# Antibody substitutions at the surface of a HicA family toxin

The target was a HicA family toxin from a type II toxin-antitoxin system of Nostocales. The site comprised two main loops, their adjoining strands and part of a helix, and the binder was an antibody Fv.

Target sequence: MGKLRVLSAREVCRILEENGFVQVRQRGSHIMMQMQTEDSTITVPIPNYEELRIGTLRSIIRQSGLPRVLFEVT

Starting design: VH: EVQLVQSGAEVKKPGSSVKVSCKASGYTLSDYPLSWVRQAPGQGLEWMGEIDPMYGAIYYAQKFQGRVTITADESTSTAYMELSSLRSEDTAVYYCARPVDERDNKHYWGQGTLVTVSS VL: NFMLTQPHSVSESPGKTVTISCTRSSGGSISKSFQWYQQRPGSAPTTVIYRGSNRPSGVPDRFSGSIDSSSNSASLTISGLKTEDEADYYCQSLDATNDEYVFGGGTKLTVL

Predicted complex (target, then binder):
């Protein structure tokens, strides 16, 4: 697997938005990103930080269902 | 009014465990992360770990991995930090803290809990 | 992992300006996820700067923070020093790769 980028919440939200998610609200320190599927809704909370921990980014990728390559160093 | 109120001071023997509570009021516990920081007498601040209940993430400083357990109970609005296999060097004041968030732009620290480990 | 190095102590007279440095050791660039904490004797710490330069509500604007990428360091600057500024000051930076925060060793500010 490739190396994950060091990303801000803003940058992660941009990647999610480019891939079908929209910001639906902010709850406390979390940006709630949501994508509609045929049968349900995927909601991923993004901690609103200037730099995300790598463990947090891995969890966001997993919850989003998006390809890891979108978040890797090119 | 946001407050973080911690449990009282404890005296522990080496080899035992301690569980410090941090009760949050004035906000929903799961909306913000909560950090744990300690300070040995006459020493600096040391980051122990953090829980983000909304996200379901728990992070531990490598130094404490395997000895520390951080949890949160949303029904009682209380977070916990448990440190096991206590040694004399674990004598410290333990703090919970909510990191500053841009939206309310305020800091919140618990009052601290002194844990003394002595034989 | 990296270390954050602060001077052990600094002193300055009331009304003057002091700068407290915090330098990251080699192995990466200093993070914008960077905080300064103030701790008076016998009290819990308080946050005076977060995200490198932002002040929480109630922190006077004479406190300012900056990051200098070329020296891989951050600075806390306190202008118009007051006797109540006498405290210990700690820097803190995110280590995103290792999922943890790192504190500096602390700086004792004496206002004479």
């Amino acid at each position: 697997m490739g190396k994950l980028r060091v990303l801000s919440a803003r940058e992660v939200c941009r990647i999610l938005e480019e891939n079908g998610f929209v910001q639906v609200r902010q709850r406390g320190s979390h940006i709630m990103m949501q994508m509609q599927t045929e049968d349900s809704t995927i909601t991923v909370p993004i901690p609103n930080y200037e730099e995300l921990r790598i463990g947090t980014l891995r969890s966001i990728i997993r919850q989003s269902g998006l390809p890891r390559v979108l978040f890797e160093v090119t | 009014e946001v407050q973080l109120v911690q449990s009282g001071a404890e005296v522990k023997k080496p080899g035992s465990s301690v569980k410090v509570s941090c009760k949050a009021s004035g906000y929903t516990l799961s909306d913000y992360p909560l950090s744990w920081v300690r300070q040995a007498p006459g020493q600096g601040l040391e980051w122990m770990g953090e829980i983000d209940p909304m996200y379901g993430a728990i992070y531990y400083a490598q130094k404490f991995q395997g000895r520390v357990t951080i949890t949160a109970d949303e029904s009682t609005s209380t977070a916990y930090m448990e440190l096991s296999s206590l040694r004399s060097e674990d004598t410290a004041v333990y703090y919970c803290a909510r990191p500053v968030d841009e939206r309310d732009n305020k800091h919140y620290w618990g009052q601290g809990t002194l844990v003394t480990v002595s034989s | 992992n990296f270390m954050l190095t602060q001077p052990h102590s600094v002193s300055e007279s009331p009304g003057k300006t002091v700068t407290i440095s915090c330098t990251r050791s080699s192995g990466g660039s200093i993070s914008k996820s960077f905080q300064w904490y103030q701790q008076r004797p016998g009290s819990a710490p308080t946050t005076v700067i977060y995200r490198g330069s932002n002040r929480p509500s109630g922190v006077p604007d004479r406190f300012s923070g900056s990051i200098d990428s070329s020296s891989n360091s951050a600075s806390l600057t306190i202008s118009g020093l007051k006797t109540e500024d006498e405290a210990d000051y700690y820097c803190q930076s995110l280590d995103a790769t290792n999922d943890e925060y790192v504190f500096g060793g602390g700086t004792k500010l004496t206002v004479l």

All structures and binding effects described here were computed, not observed experimentally. Numbering is sequential along each chain. Each variant was built on, and compared with, the best design at that point, called the template.

## CDR-H3 and the light-chain loops

The heavy-chain E102L variant was predicted to gain affinity and became the template. Glutamate and leucine both only grazed target Asn48, so direct contacts did not explain the gain. Removing a negative charge near the loop bearing target Glu50 and Glu51 may have helped.

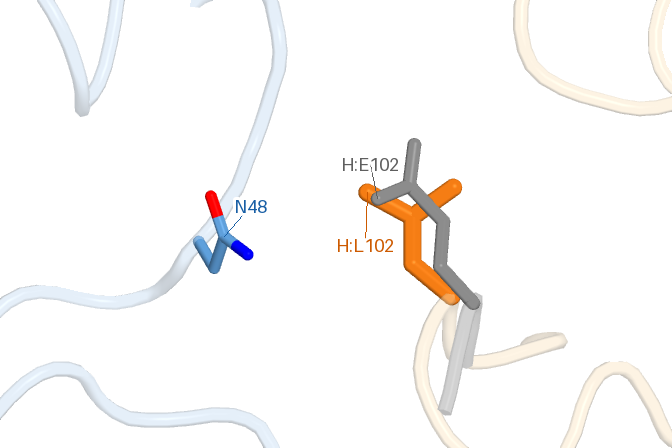
Heavy-chain E102L beside target Asn48, with the old side chain gray, the new one orange and the target blue. Here and below, any dashes link polar atoms that lie close in one sampled model; the description keeps to bonds found in a majority of the models.

For heavy-chain D101T, predicted binding deteriorated, and aspartate was kept. Both residues rested against target Ser29. Heavy-chain Leu102 gained packing with target Asn48, but light-chain Arg51 lost its salt bridge to target Glu50, possibly the costlier change.

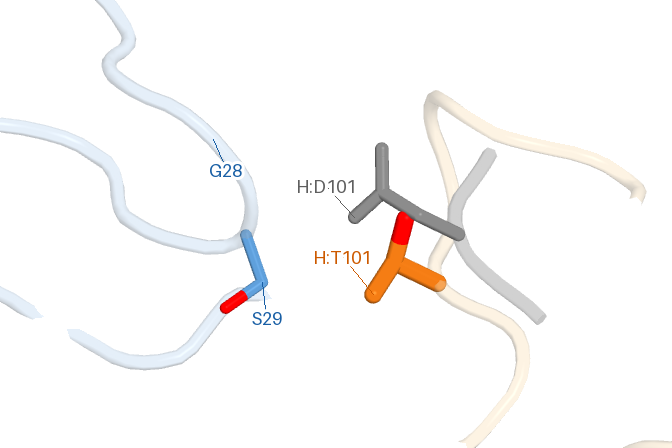
Heavy-chain D101T with target Gly28 and Ser29.

Were the binder to take on light-chain D99T, the expected result would be a large loss of binding. The aspartate had lain against target Arg53 and hydrogen-bonded to it and to the backbone of target Ile54 and Gly55. The discarded variant had no reliable pose, suggesting that branched, neutral threonine could not sustain this network.

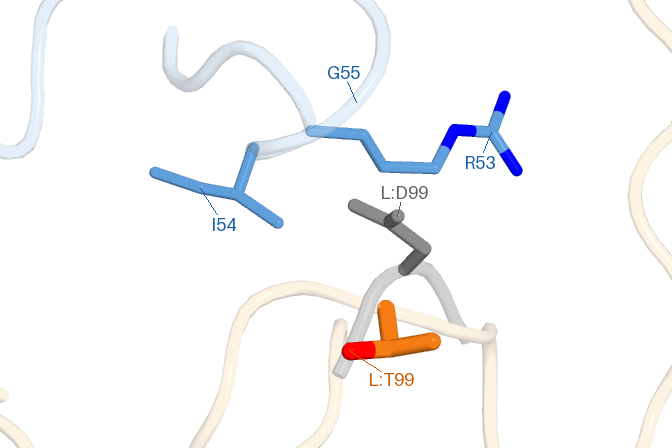
Light-chain D99T with target Arg53, Ile54 and Gly55.

With light-chain S33Y, binding was predicted to be far poorer, and the template stood. Serine had hydrogen-bonded to the backbone of target Glu51. Tyrosine may have been too bulky for so close an approach, although the variant could not be placed with confidence.

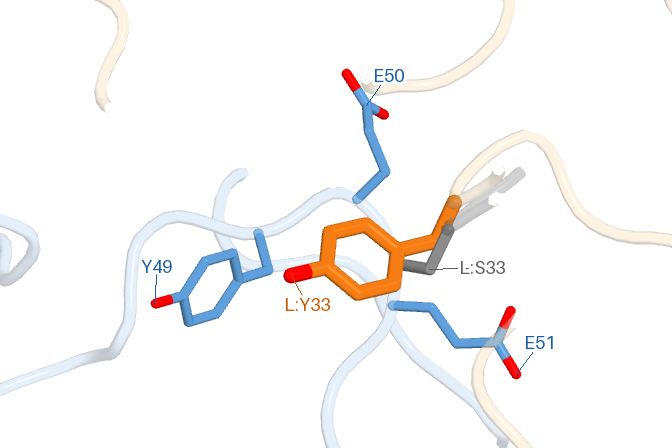
Light-chain S33Y with target Tyr49, Glu50 and Glu51.

## CDR-H2, CDR-H1 and their surroundings

The assessment of heavy-chain Y55N was a predicted gain in affinity, and it was carried forward. Tyrosine had packed against target Pro45 and Thr56, whereas asparagine only brushed target His30, Pro45, Pro47 and Gln63. Lighter contact did not itself explain the gain, but a small polar residue may have been easier to accommodate.

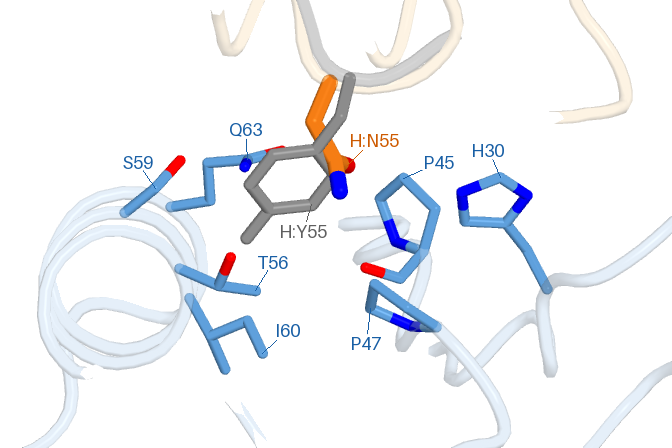
Heavy-chain Y55N with target residues including His30, Pro45, Thr56 and Gln63.

The variant combining heavy-chain D31G and R103Y with light-chain Y101K was predicted to lose affinity and was dropped. Glycine gave up a salt bridge to target Arg27 and backbone hydrogen bonds to target Ser29 and His30. The new tyrosine lost arginine's hold on target Gln26, while lysine replaced aromatic packing against target Arg53 with a like charge. The pose shifted, and any of these changes could have contributed.

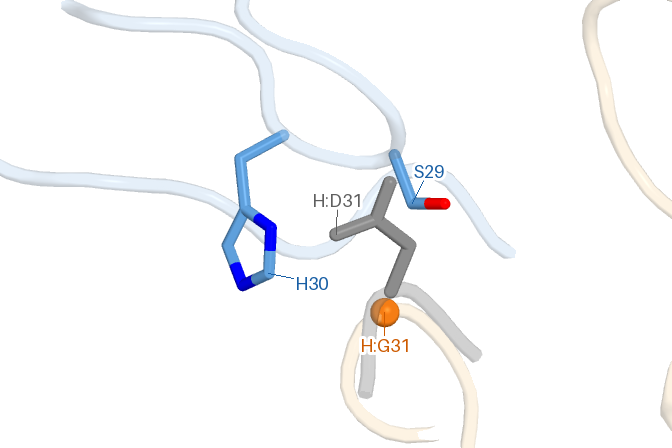
Heavy-chain D31G with target Ser29 and His30, the old binder laid onto the new pose.

For heavy-chain P33I, modelled binding worsened, so proline stayed. Proline had skimmed target Ser29 and Tyr49, and isoleucine packed against the latter. Heavy-chain Met54 gained contact with target Met32, while heavy-chain Tyr59 lost contact with target Gly55. This exchange did not clearly account for the decline.

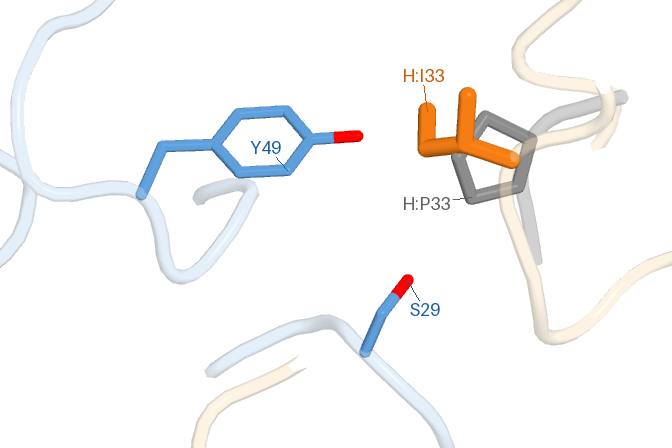
Heavy-chain P33I with target Ser29 and Tyr49.

## Around the target's acidic loop and Ser29

Adopting heavy-chain L102P with light-chain S33D and R51T brought a large predicted loss of binding, and the set was rejected. The leucine and serine had made only marginal contacts, but the arginine had bonded to the backbone of target Asn48 and paired with target Glu50. No dependable pose emerged. Removing a positive charge and adding a negative one plausibly suited this acidic loop poorly.

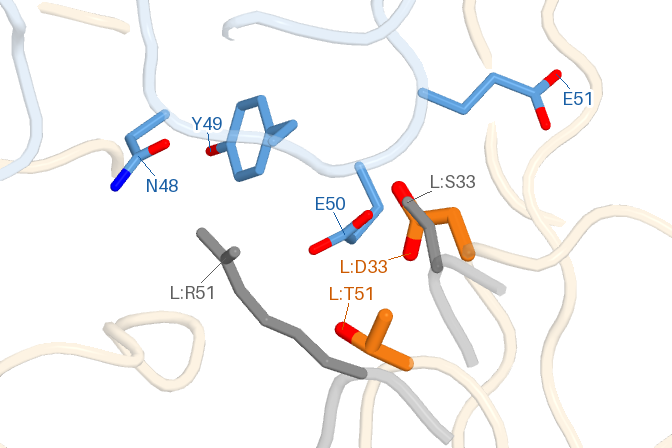
Light-chain R51T and S33D with target Asn48 through Glu51.

With heavy-chain P33L and R103Y plus light-chain S31A, binding was expected to be poorer, and none was retained. Leucine added packing against target Tyr49. The new tyrosine still met target Gln26 but lacked arginine's hydrogen bond to its backbone, and alanine lost serine's bond to target Glu51. Light-chain Arg51 also released target Asn48, so added packing apparently failed to offset lost hydrogen bonds.

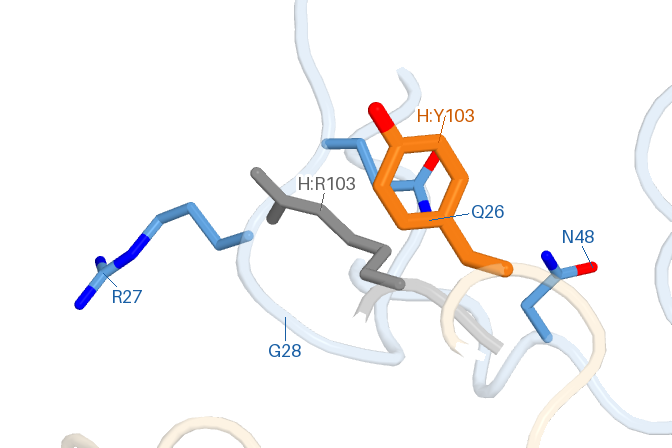
Heavy-chain R103Y with target Gln26, Arg27, Gly28 and Asn48.

The prediction for heavy-chain M54I was no real difference, leaving the template unchanged. Like methionine, isoleucine lay against target Arg27, His30 and Pro45, suggesting that either hydrophobic residue served. Heavy-chain Asp31 lost backbone hydrogen bonds to target Ser29 and His30 without evident cost.

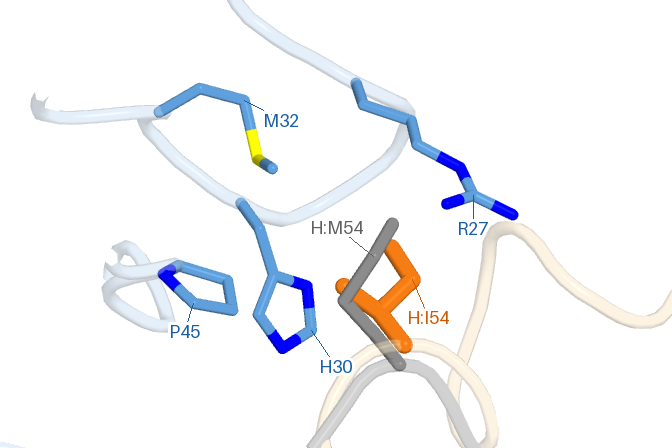
Heavy-chain M54I with target Arg27, His30, Met32 and Pro45.

Heavy-chain D101T, now on the template carrying Y55N, was predicted to lose affinity and was again set aside. Threonine kept contact with target Ser29 and added target Tyr49, and heavy-chain Leu102 gained a backbone hydrogen bond with target Asn48. However, heavy-chain Arg103 and light-chain Arg51 lost their bonds to target Gln26 and Asn48, respectively. Both tests suggested that the aspartate indirectly supported light-chain Arg51.

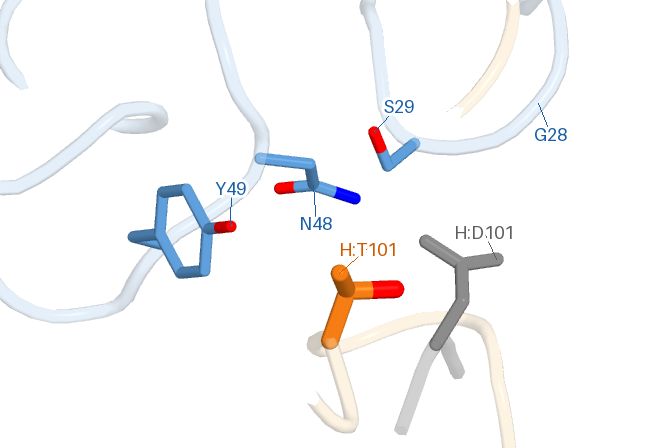
Heavy-chain D101T with target Gly28, Ser29, Asn48 and Tyr49.

## The target helix and the light-chain flank

For heavy-chain P33M and Y59W with light-chain A96F, predicted binding deteriorated sharply, and the template was kept. Methionine reached target Pro47 and Tyr49, and phenylalanine spread over target Val6 and Leu52 through Ile54. Yet tyrosine's hydrogen bonds to target Thr56 vanished, as did alanine's backbone bond with target Ile54. The larger side chains may have displaced polar anchors at the start of the helix.

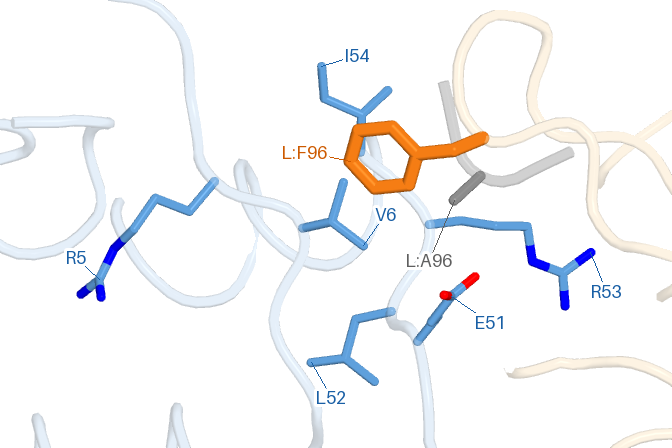
Light-chain A96F with target residues including Val6, Leu52, Arg53 and Ile54.

Were the binder to carry light-chain S31L, S33G and R51I, a large loss of binding would be expected. The substitutions removed the hydrogen bond from light-chain Ser31 to target Glu51 and the arginine's bonds to target Asn48 and Glu50. The rejected variant could not be reliably positioned, consistent with this loop needing polar partners.

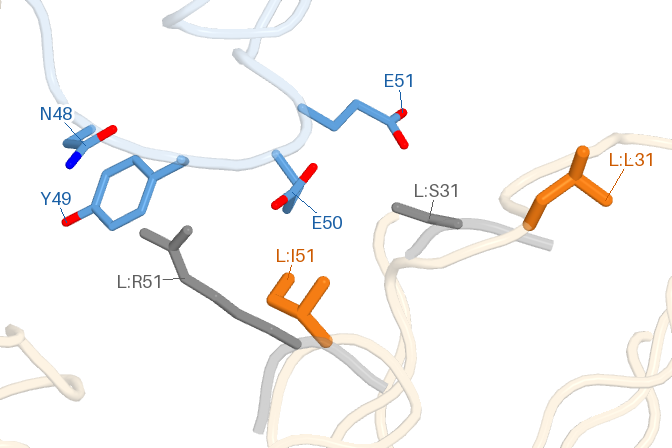
Light-chain R51I and S31L with target Asn48 through Glu51, the variant laid onto the template's pose.

With heavy-chain Y32S and M54Y plus light-chain S33K, binding was predicted to be far poorer, and none advanced. The original tyrosine had covered target Gly28 and Ser29, methionine had met target Arg27, His30 and Pro45, and serine had grazed the acidic loop. Without a trustworthy pose, lost packing could not be distinguished from crowding.

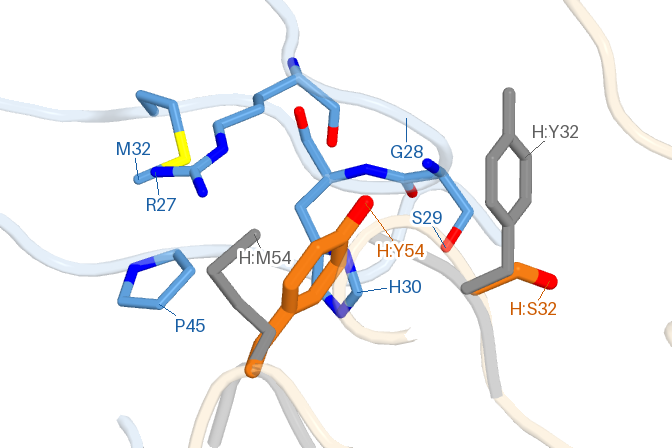
Heavy-chain M54Y and Y32S with target Arg27 through His30 and Pro45, the variant laid onto the template's pose.

## The heavy-chain face

The reading for heavy-chain L102Q was little change in predicted affinity, and leucine remained. Its faint contact with target Asn48 gave way to no consistent contact. That polar glutamine matched leucine supported charge removal, more than hydrophobicity, as the benefit of E102L.

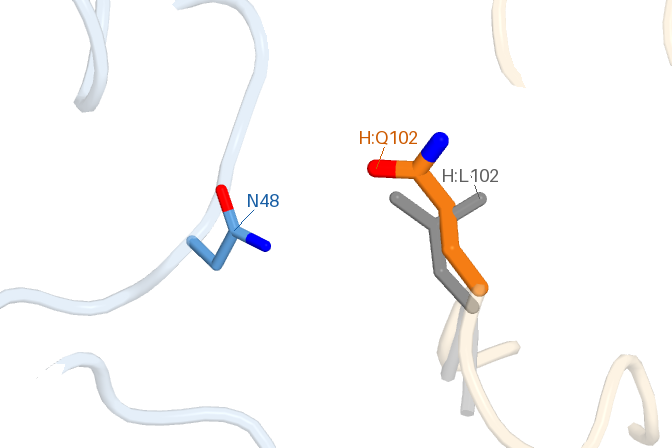
Heavy-chain L102Q with target Asn48.

The heavy-chain Y32F, E50D and L102I variant was predicted to gain affinity and became the template. Phenylalanine preserved packing against target Gly28 and Ser29, aspartate kept the salt bridge to target Arg53, and isoleucine still grazed target Asn48. Light-chain Ala96 traded target Glu51 for Val6, and light-chain Asp99 lost its backbone bond to target Arg53. The contacts offered no clear explanation, and no single substitution could be credited.

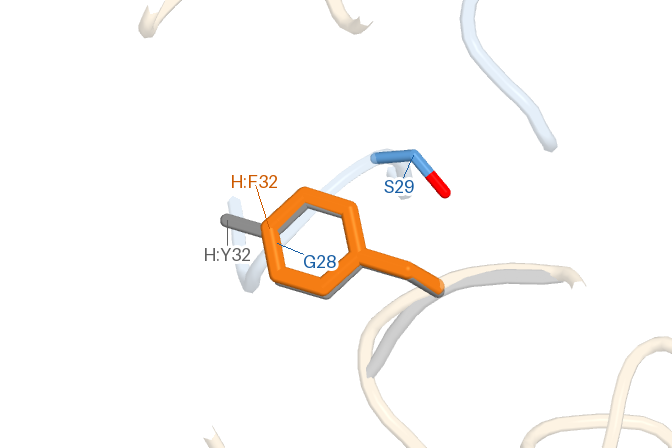
Heavy-chain Y32F with target Gly28 and Ser29.

For heavy-chain P33I, M54I and A57L, modelled binding improved, and all were retained. Heavy-chain Ile33 packed against target Tyr49, heavy-chain Ile54 kept methionine's partners, and leucine reached target Thr56 and Ser59 where alanine had made no lasting contact. Heavy-chain Asn55 also gained a hydrogen bond to the backbone of target Pro45. Because P33I alone had been unfavorable and M54I neutral on an earlier template, A57L was a plausible contributor, but it was never isolated.

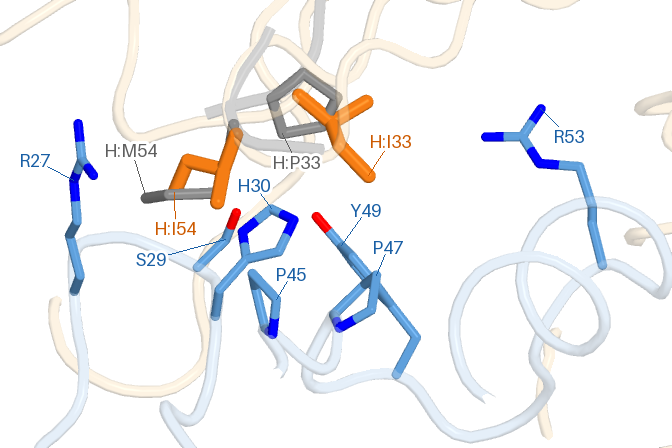
Heavy-chain M54I and P33I with target residues including Arg27, His30, Pro45 and Tyr49.

## The whole interface

This last variant was the best overall, with predicted binding far better than at the start. It carried heavy-chain Y32F, P33I, E50D, M54I, Y55N, A57L and E102I, with the light chain unchanged.

Final design: VH: EVQLVQSGAEVKKPGSSVKVSCKASGYTLSDFILSWVRQAPGQGLEWMGDIDPINGLIYYAQKFQGRVTITADESTSTAYMELSSLRSEDTAVYYCARPVDIRDNKHYWGQGTLVTVSS VL: NFMLTQPHSVSESPGKTVTISCTRSSGGSISKSFQWYQQRPGSAPTTVIYRGSNRPSGVPDRFSGSIDSSSNSASLTISGLKTEDEADYYCQSLDATNDEYVFGGGTKLTVL

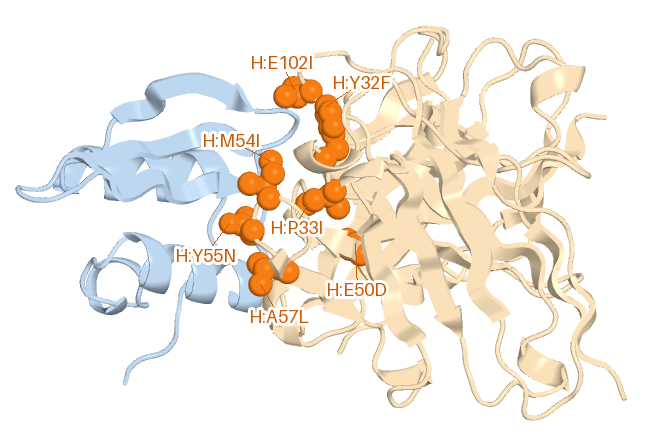
The final complex, with the target pale blue, the binder pale orange and side chains that differ from the start as orange spheres.

The predictions favored complementary charges: heavy-chain Asp31 against target Arg27, an acid at heavy-chain position 50 against target Arg53, and light-chain Arg51 against target Glu50. They also favored keeping light-chain Ser31 and Ser33 beside target Glu51, and the hydrogen bonds from heavy-chain Tyr59 and light-chain Ala96 and Asp99 to the start of the target helix.

Elsewhere on the heavy chain, the favored pattern was an aromatic ring at 32, an aliphatic or methionine side chain at 54, asparagine at 55, aspartate at 101 and an uncharged residue at 102. Isoleucine at 33 and leucine at 57 were supported only in combination. The predictions argued against threonine at light-chain 99, bulk at light-chain 33, and combinations that traded the interface's hydrogen bonds for larger hydrophobic surfaces.